Interviewer: The target is a DUF1993 domain-containing protein from Methylophilus: MHLYDVSIAPLIRNLENLRHILQQGEEYAEQKKVAPEVLLNSRLFVDMYPLIKQVQLVSDMSKGAGARLASLEIPQYADDETSFEMLYARIDKTVEFLMQIQPAQLEGAASKEVVLTIRKVDLTFSGLDYLEKWAMPNVYFHTTTAYNILRHLGVPLGKTDYLGQKR

The starting nanobody is: QVQLVESGGGLVQAGGSLRLSCAASGSAISRYAIGWYRQAPGKQRDFLAVIVSETIINYADSVKGRFTISRDNAKNTAYLQMNSLKVEDTAVYYCAALDLDQGDDDYWGQGTQVTVSS

Structure prediction before any mutation:
């Protein structure tokens, strides 16, 4: 098993599944004649992030994971989305970046040191621990939250939309 | 939303030990990553240790091997065990609660003084 197959590949698949989930949300808004902004700014509770921010976090954490494991600079994206189309573009850009990473660029990544600085806190991991304990759990957390915001609003999503199907 | 109160500071001889406590109220301490910091007079606040979960703990190089961060969720309290104390460890010690998943807010205690005498 190559580190690529448990990092880059599932990150890409998760982003594509999130894109599909968002498309179902946009279609639902159109069918119900609800302004898309209502869905995009919805949240599960007043102190939780809205749908837009959940998607931005999935993008950020996915590209950050790929870049850190591959020893690349992390691409910087502005957090300025206001539409489903802009979120699709952000997801597509994130997938494009991840698809450029080759398995050879992950040589030694499992054992190297990864340092995250978050709000003046340095978190230090091996690359494998970073992937297993931080990156993938966070990506799935925010993806699932995006799913649940839309499901709570009535979008007819099921588990297979989240897990993905052959496309 | 969470309030933090540090305690356990005081005067100790070099080579000695202290355990600092960070008691939380208003919210469960388990919701947050808990960090310990210190600030000596005239210096910037230094990061010392953070506990995010039982499997994600990190220390500054200057205290690695001497300090141990922990928490007791049942008592809603975090701890910093400080061993092999040195004069240069003299500072005001702060705990902070960091909400890593839902917001950008940090919550700080008022600090507790630690003085290490030679």
């Amino acid at each position: 098993m190559h580190l690529y197959d448990v990092s880059i590949a599932p990150l890409i698949r998760n982003l594509e599944n999130l894109r599909h989930i968002l498309q179902q949300g946009e279609e639902y808004a159109e069918q119900k004649k609800v302004a898309p902004e209502v869905l995009l700014n919805s949240r599960l509770f007043v102190d939780m992030y809205p749908l837009i921010k959940q998607v931005q976090l999935v993008s950020d954490m996915s590209k950050g994971a790929g870049a850190r494991l591959a020893s690349l600079e992390i691409p910087q994206y502005a957090d300025d989305e206001t539409s489903f189309e802009m979120l699709y573009a952000r997801i597509d850009k994130t997938v494009e970046f991840l698809m450029q990473i080759q398995p050879a660029q992950l040589e030694g990544a499992a054992s190297k040191e990864v340092v995250l600085t978050i709000r003046k806190v340095d978190l230090t991991f091996s690359g494998l621990d970073y992937l297993e304990k931080w990156a993938m759990p966070n990506v799935y957390f925010h993806t699932t939250t995006a799913y649940n915001i839309l499901r709570h609003l009535g979008v007819p999503l099921g588990k297979t939309d989240y897990l993905g199907q052959k496309r | 939303q969470v309030q933090l109160v540090e305690s356990g500071g005081g005067l100790v001889q070099a080579g000695g030990s202290l355990r600092l406590s960070c008691a939380a109220s208003g919210s469960a301490i388990s919701r947050y990553a808990i960090g310990w910091y210190r600030q000596a007079p005239g210096k910037q606040r230094d990061f010392l240790a953070v506990i995010v979960s039982e499997t994600i703990i990190n220390y500054a190089d200057s205290v690695k091997g001497r300090f141990t961060i922990s928490r007791d969720n049942a008592k809603n309290t975090a701890y910093l065990q400080m061993n092999s104390l040195k004069v240069e460890d003299t500072a005001v010690y702060y705990c902070a609660a960091l909400d890593l998943d839902q917001g950008d807010d940090d919550y700080w205690g008022q600090g507790t003084q630690v003085t290490v005498s030679s």

Where do they meet?

Designer: Numbering sequentially along each chain, the binder's CDR2 lies against target strand residues V121 to F125 and helix residue K133. CDR3 reaches the target's W134 and loop residues M48, Y49 and R119. Every structure and outcome here is a model's prediction, not a laboratory measurement.

Interviewer: What does the binder mutation L98→I do?

Designer: It is predicted to boost binding and gives a new parent, the design later rounds build on. This CDR3 residue keeps target V121 and adds K120, which also gains a salt bridge from binder D106. Branching nearer the backbone may suit this spot.

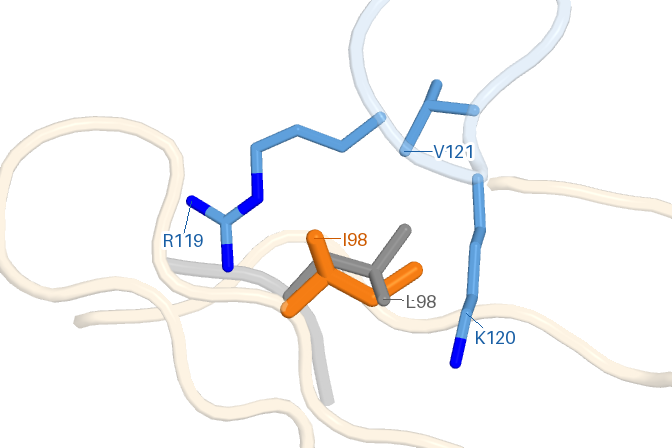
L98→I beside target R119, K120 and V121, with the old side chain gray, the new orange and the target blue. The close-ups each come from a single predicted structure, whose polar contacts are dashed; the text goes by what most predictions agree on, which may be fewer bonds.

Interviewer: And I56→H, L100→Y, G103→F and D106→Y together?

Designer: They are computed to be strongly unfavorable. In the parent, I56 meets target F125 and K133, L100 meets W134, and G103 and D106 hold R119. The mutant cannot be placed reliably, so contacts don't identify a cause.

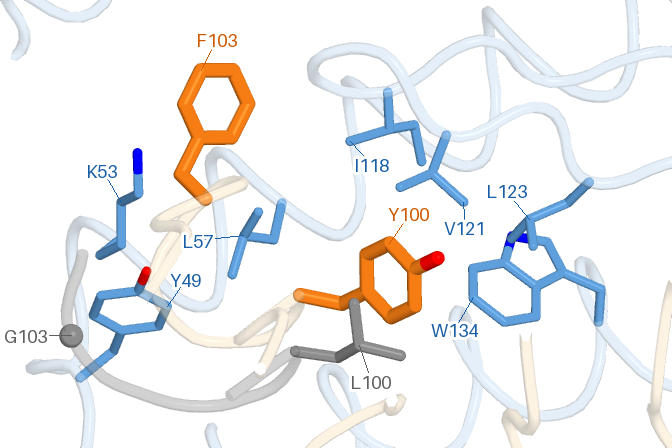
L100→Y and G103→F near target Y49, I118 and W134.

Interviewer: What about L100→M, D101→T and D106→E?

Designer: Predicted binding is about unchanged, so the parent stays. Methionine adds target I118 and V121, threonine trades F141 for a backbone hydrogen bond to H142, and glutamate bridges only K120. Gains and losses may cancel.

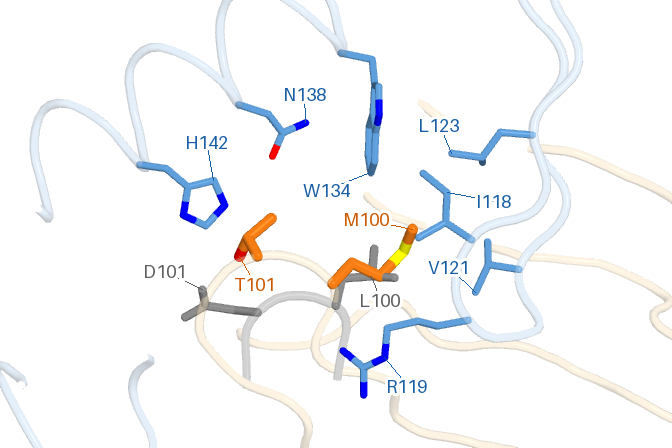
L100→M and D101→T near target I118, V121, W134 and H142.

Interviewer: How does D106→N fare?

Designer: It is expected to reduce affinity. Salt bridges to target R119 and K120 give way to a glancing contact with R119. Asparagine is similar in size but neutral, suggesting that the charge matters.

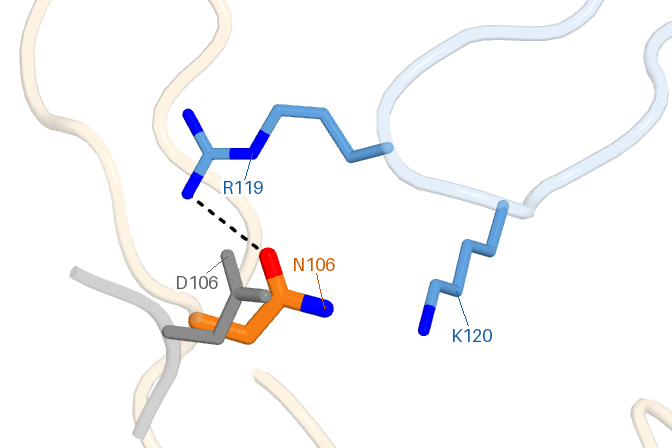
D106→N beside target R119 and K120.

Interviewer: What comes of I56→V, L100→F, D101→E and D104→G?

Designer: The set is far inferior by the score. Phenylalanine adds target I118 and R119, but the shorter valine loses K133 and glutamate leaves F141. Binder framework residues Y37 and F47 also lose contacts. No single mutation can be blamed.

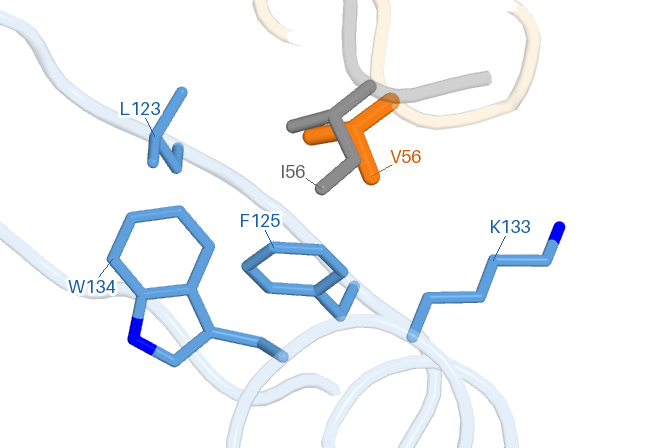
I56→V beside target F125 and K133.

Interviewer: And N58→S, D99→S and G103→P?

Designer: Together they are predicted to improve binding, and all carry forward. In CDR2, S58 hydrogen-bonds to the target backbone at T124 instead of D122. Positions 99 and 103 give up backbone bonds to R119, while proline rests against Y49. Ring contact and a stiffer loop may compensate, though neither is isolated.

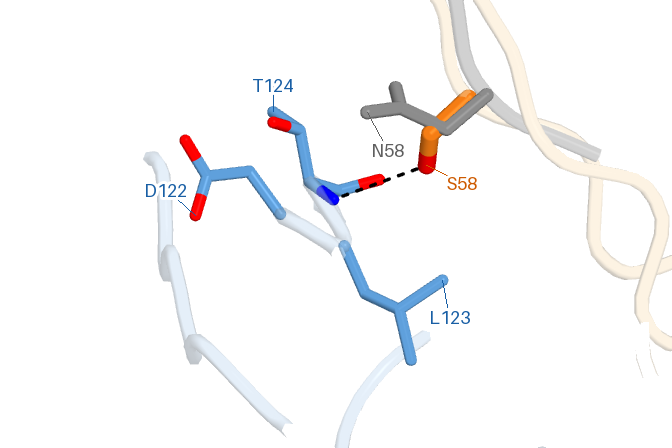
N58→S beside target D122, L123 and T124.

Interviewer: What does D104→Q do?

Designer: It is computed to be neutral and isn't kept. A marginal contact with target R119 becomes a backbone hydrogen bond, without evident benefit.

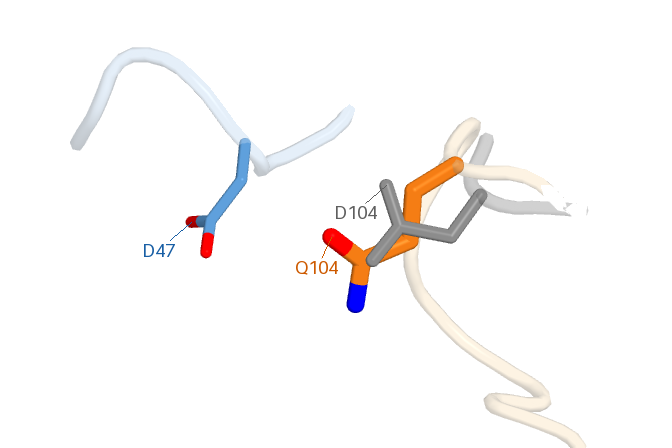
D104→Q with target D47.

Interviewer: How about I56→N, D101→N, D105→T and D106→E?

Designer: They are predicted to diminish binding sharply, leaving no trustworthy placement. The parent's contacts here involve target F125, K133, F141 and R119. Polar asparagine may suit F125 poorly, but that is conjecture.

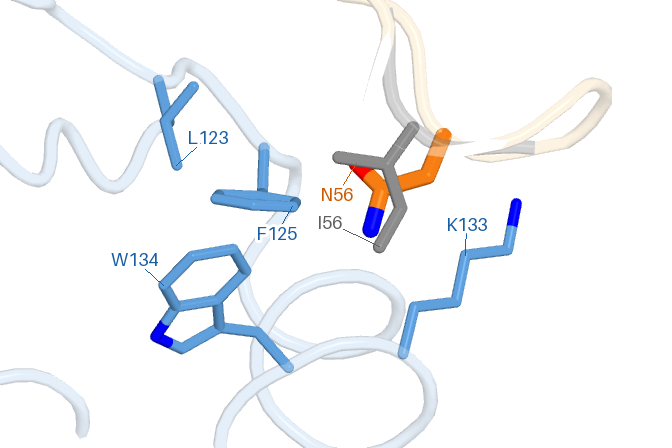
I56→N near target F125, K133 and W134.

Interviewer: And T55→D, in CDR2?

Designer: Expected affinity hardly moves, so threonine stays. Aspartate still touches target K133 but loses the backbone hydrogen bond. An acid beside a lysine doesn't guarantee a salt bridge, and none appears.

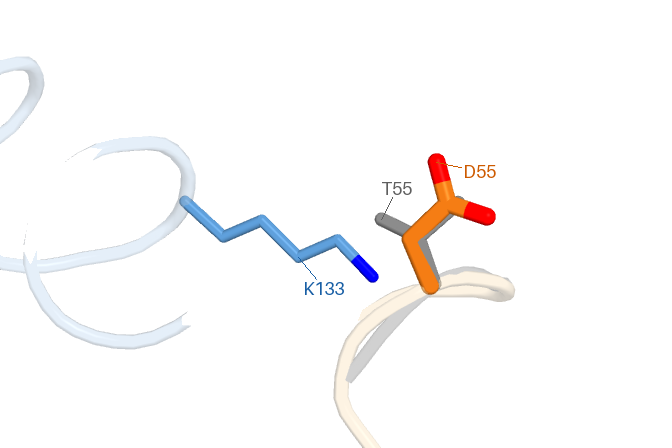
T55→D beside target K133.

Interviewer: What about D106→E alone?

Designer: It is level with the parent by the score and isn't adopted. The salt bridge moves from target R119 to K120. Given the asparagine result, charge seems more important than length.

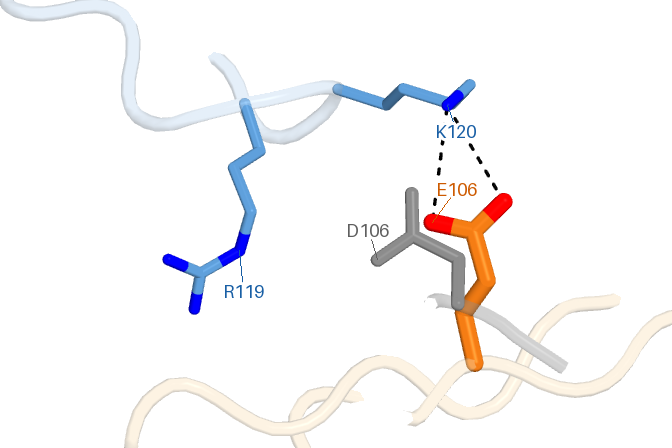
D106→E beside target R119 and K120.

Interviewer: What happens with V50→F, I56→L, D105→K and D106→Y?

Designer: They are expected to reduce affinity greatly. F50 adds target L123 and L56 adds W134, but Y106 replaces the R119 salt bridge with uncharged contacts. Removing two acids and adding lysine near that arginine may outweigh the extra packing.

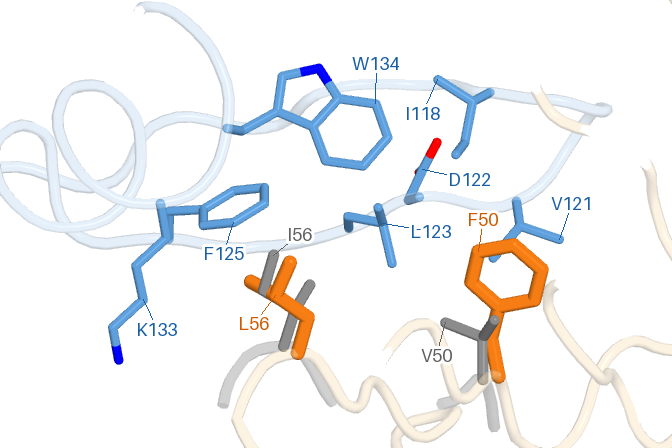
I56→L and V50→F near target V121, L123, F125 and W134.

Interviewer: And I98→L, P103→L and D104→E?

Designer: Predicted binding holds steady, and the parent remains. Position 98 shifts from target R119 to V121, L103 keeps Y49 and adds D47, and position 104 still only grazes R119. Isoleucine's earlier advantage may depend on its K120 contact, already absent in this parent.

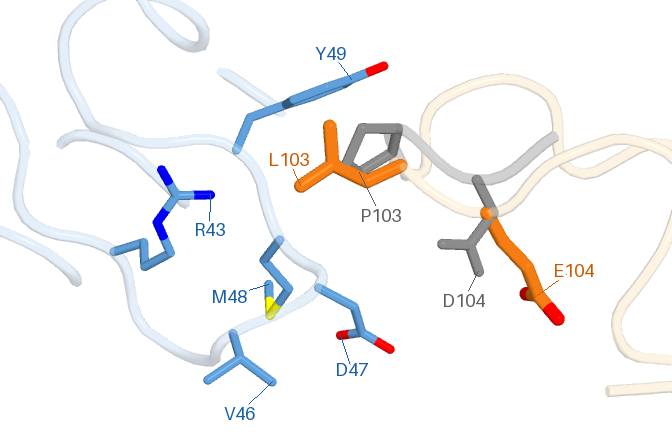
P103→L and D104→E near target D47, M48 and Y49.

Interviewer: How do T55→D, S58→G, S99→D and Q102→I fare?

Designer: They are computed to be unfavorable. Hydrogen bonds to target K133, T124 and Y49 disappear, and glycine leaves little against L123. New backbone bonds from D99 and I102 to R119 apparently don't compensate.

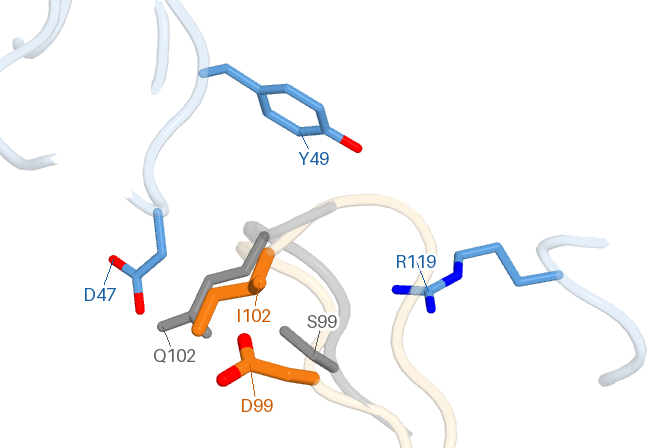
Q102→I and S99→D near target D47, Y49 and R119.

Interviewer: What about Y32→F, Q102→P, D104→Q and D105→P?

Designer: This combination is expected to enhance affinity and becomes the parent. P102 exchanges a backbone bond to target Y49 for contact with D47 and M48, and Q104's backbone bonds to R119. Neither P105 nor CDR1's F32 has a steady partner. The prolines may preshape CDR3, but the credit can't be divided; D104→Q alone was neutral.

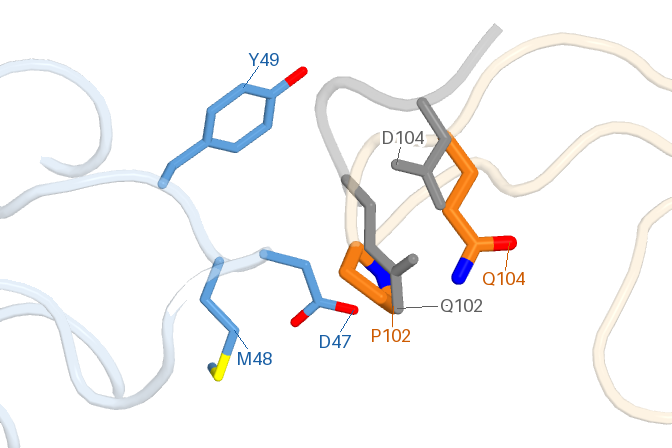
Q102→P and D104→Q near target D47, M48 and Y49.

Interviewer: And S58→Y, L100→Y and Q104→D?

Designer: They are predicted to impair binding severely. The parent's residues engage target L123, T124, W134 and R119, whereas the mutant's position is uncertain. The tyrosines may crowd the interface, though no contacts confirm it.

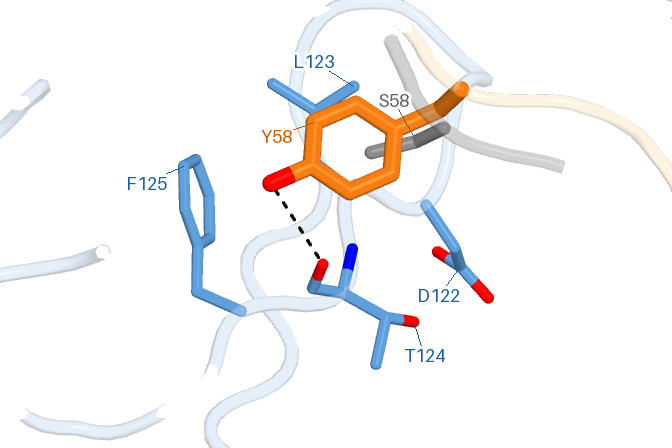
S58→Y beside target D122, L123 and T124.

Interviewer: What does P102→F do?

Designer: It is inferior by the score. Phenylalanine keeps target M48 but loses D47. Proline's compact ring or restricted backbone may fit this loop better.

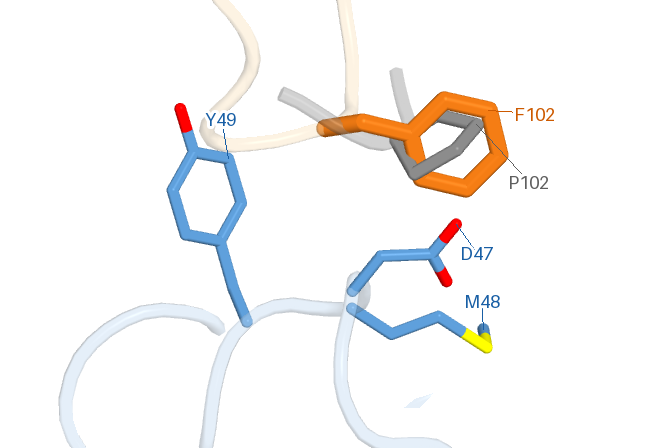
P102→F beside target D47, M48 and Y49.

Interviewer: How about F32→Y, S99→D, Q104→P and P105→N?

Designer: They are predicted to diminish binding. In this parent, S99 and Q104 both make backbone hydrogen bonds to target R119. Both bonds vanish, a plausible cost, although P104 still lies against the arginine. Position 32 remains without a steady partner.

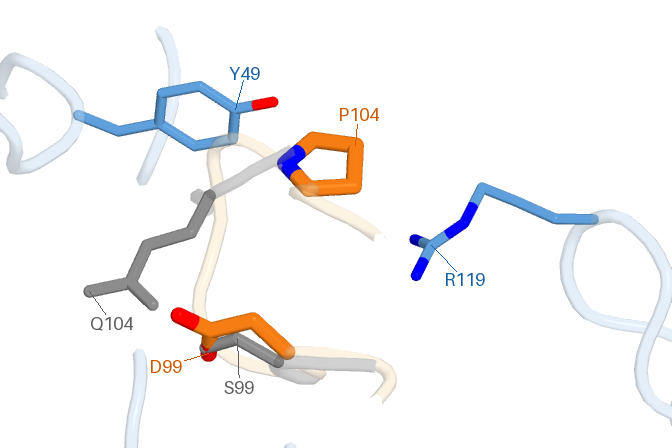
Q104→P and S99→D near target Y49 and R119, with the old binder overlaid on the new pose.

Interviewer: And P102→Y?

Designer: It is computed to be unfavorable. Like phenylalanine, tyrosine retains target M48 and loses D47, so adding a hydroxyl doesn't rescue an aromatic ring here.

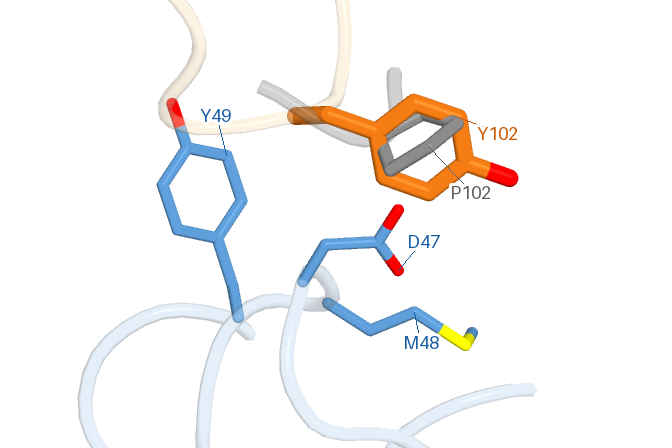
P102→Y beside target D47, M48 and Y49.

Interviewer: Which design comes out best?

Designer: The one carrying Y32→F, N58→S, L98→I, D99→S, Q102→P, G103→P, D104→Q and D105→P. It is far superior to the start by the score, with a confidently predicted interface: QVQLVESGGGLVQAGGSLRLSCAASGSAISRFAIGWYRQAPGKQRDFLAVIVSETIISYADSVKGRFTISRDNAKNTAYLQMNSLKVEDTAVYYCAAISLDPPQPDYWGQGTQVTVSS

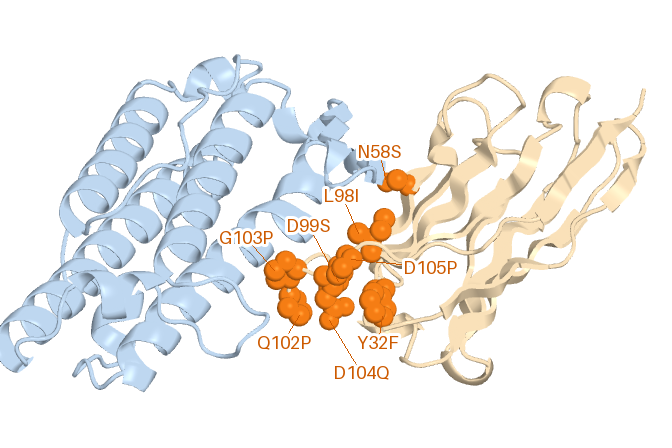
The final complex, with the target pale blue, the binder pale orange and changed side chains as orange spheres.

Interviewer: What does this target want from a binder?

Designer: Along the target's strands and nearby helix, the predictions favor aliphatic side chains: binder V50 against V121, I56 against F125 and K133, and L100 against W134. A small polar residue at 58 reaches the backbone of target T124.

In CDR3, they favor proline at 102 against target D47 and M48, and a nonpolar residue at 103 against Y49. Target R119 takes backbone hydrogen bonds from binder 99 and 104, while either acid at 106 pairs with R119 or K120.

They argue most clearly against neutralizing 106 or putting phenylalanine or tyrosine at 102. Replacing I56 or making 100 aromatic also looks risky, though those mutations appear only in combinations. Extra contacts alone don't ensure better predicted binding.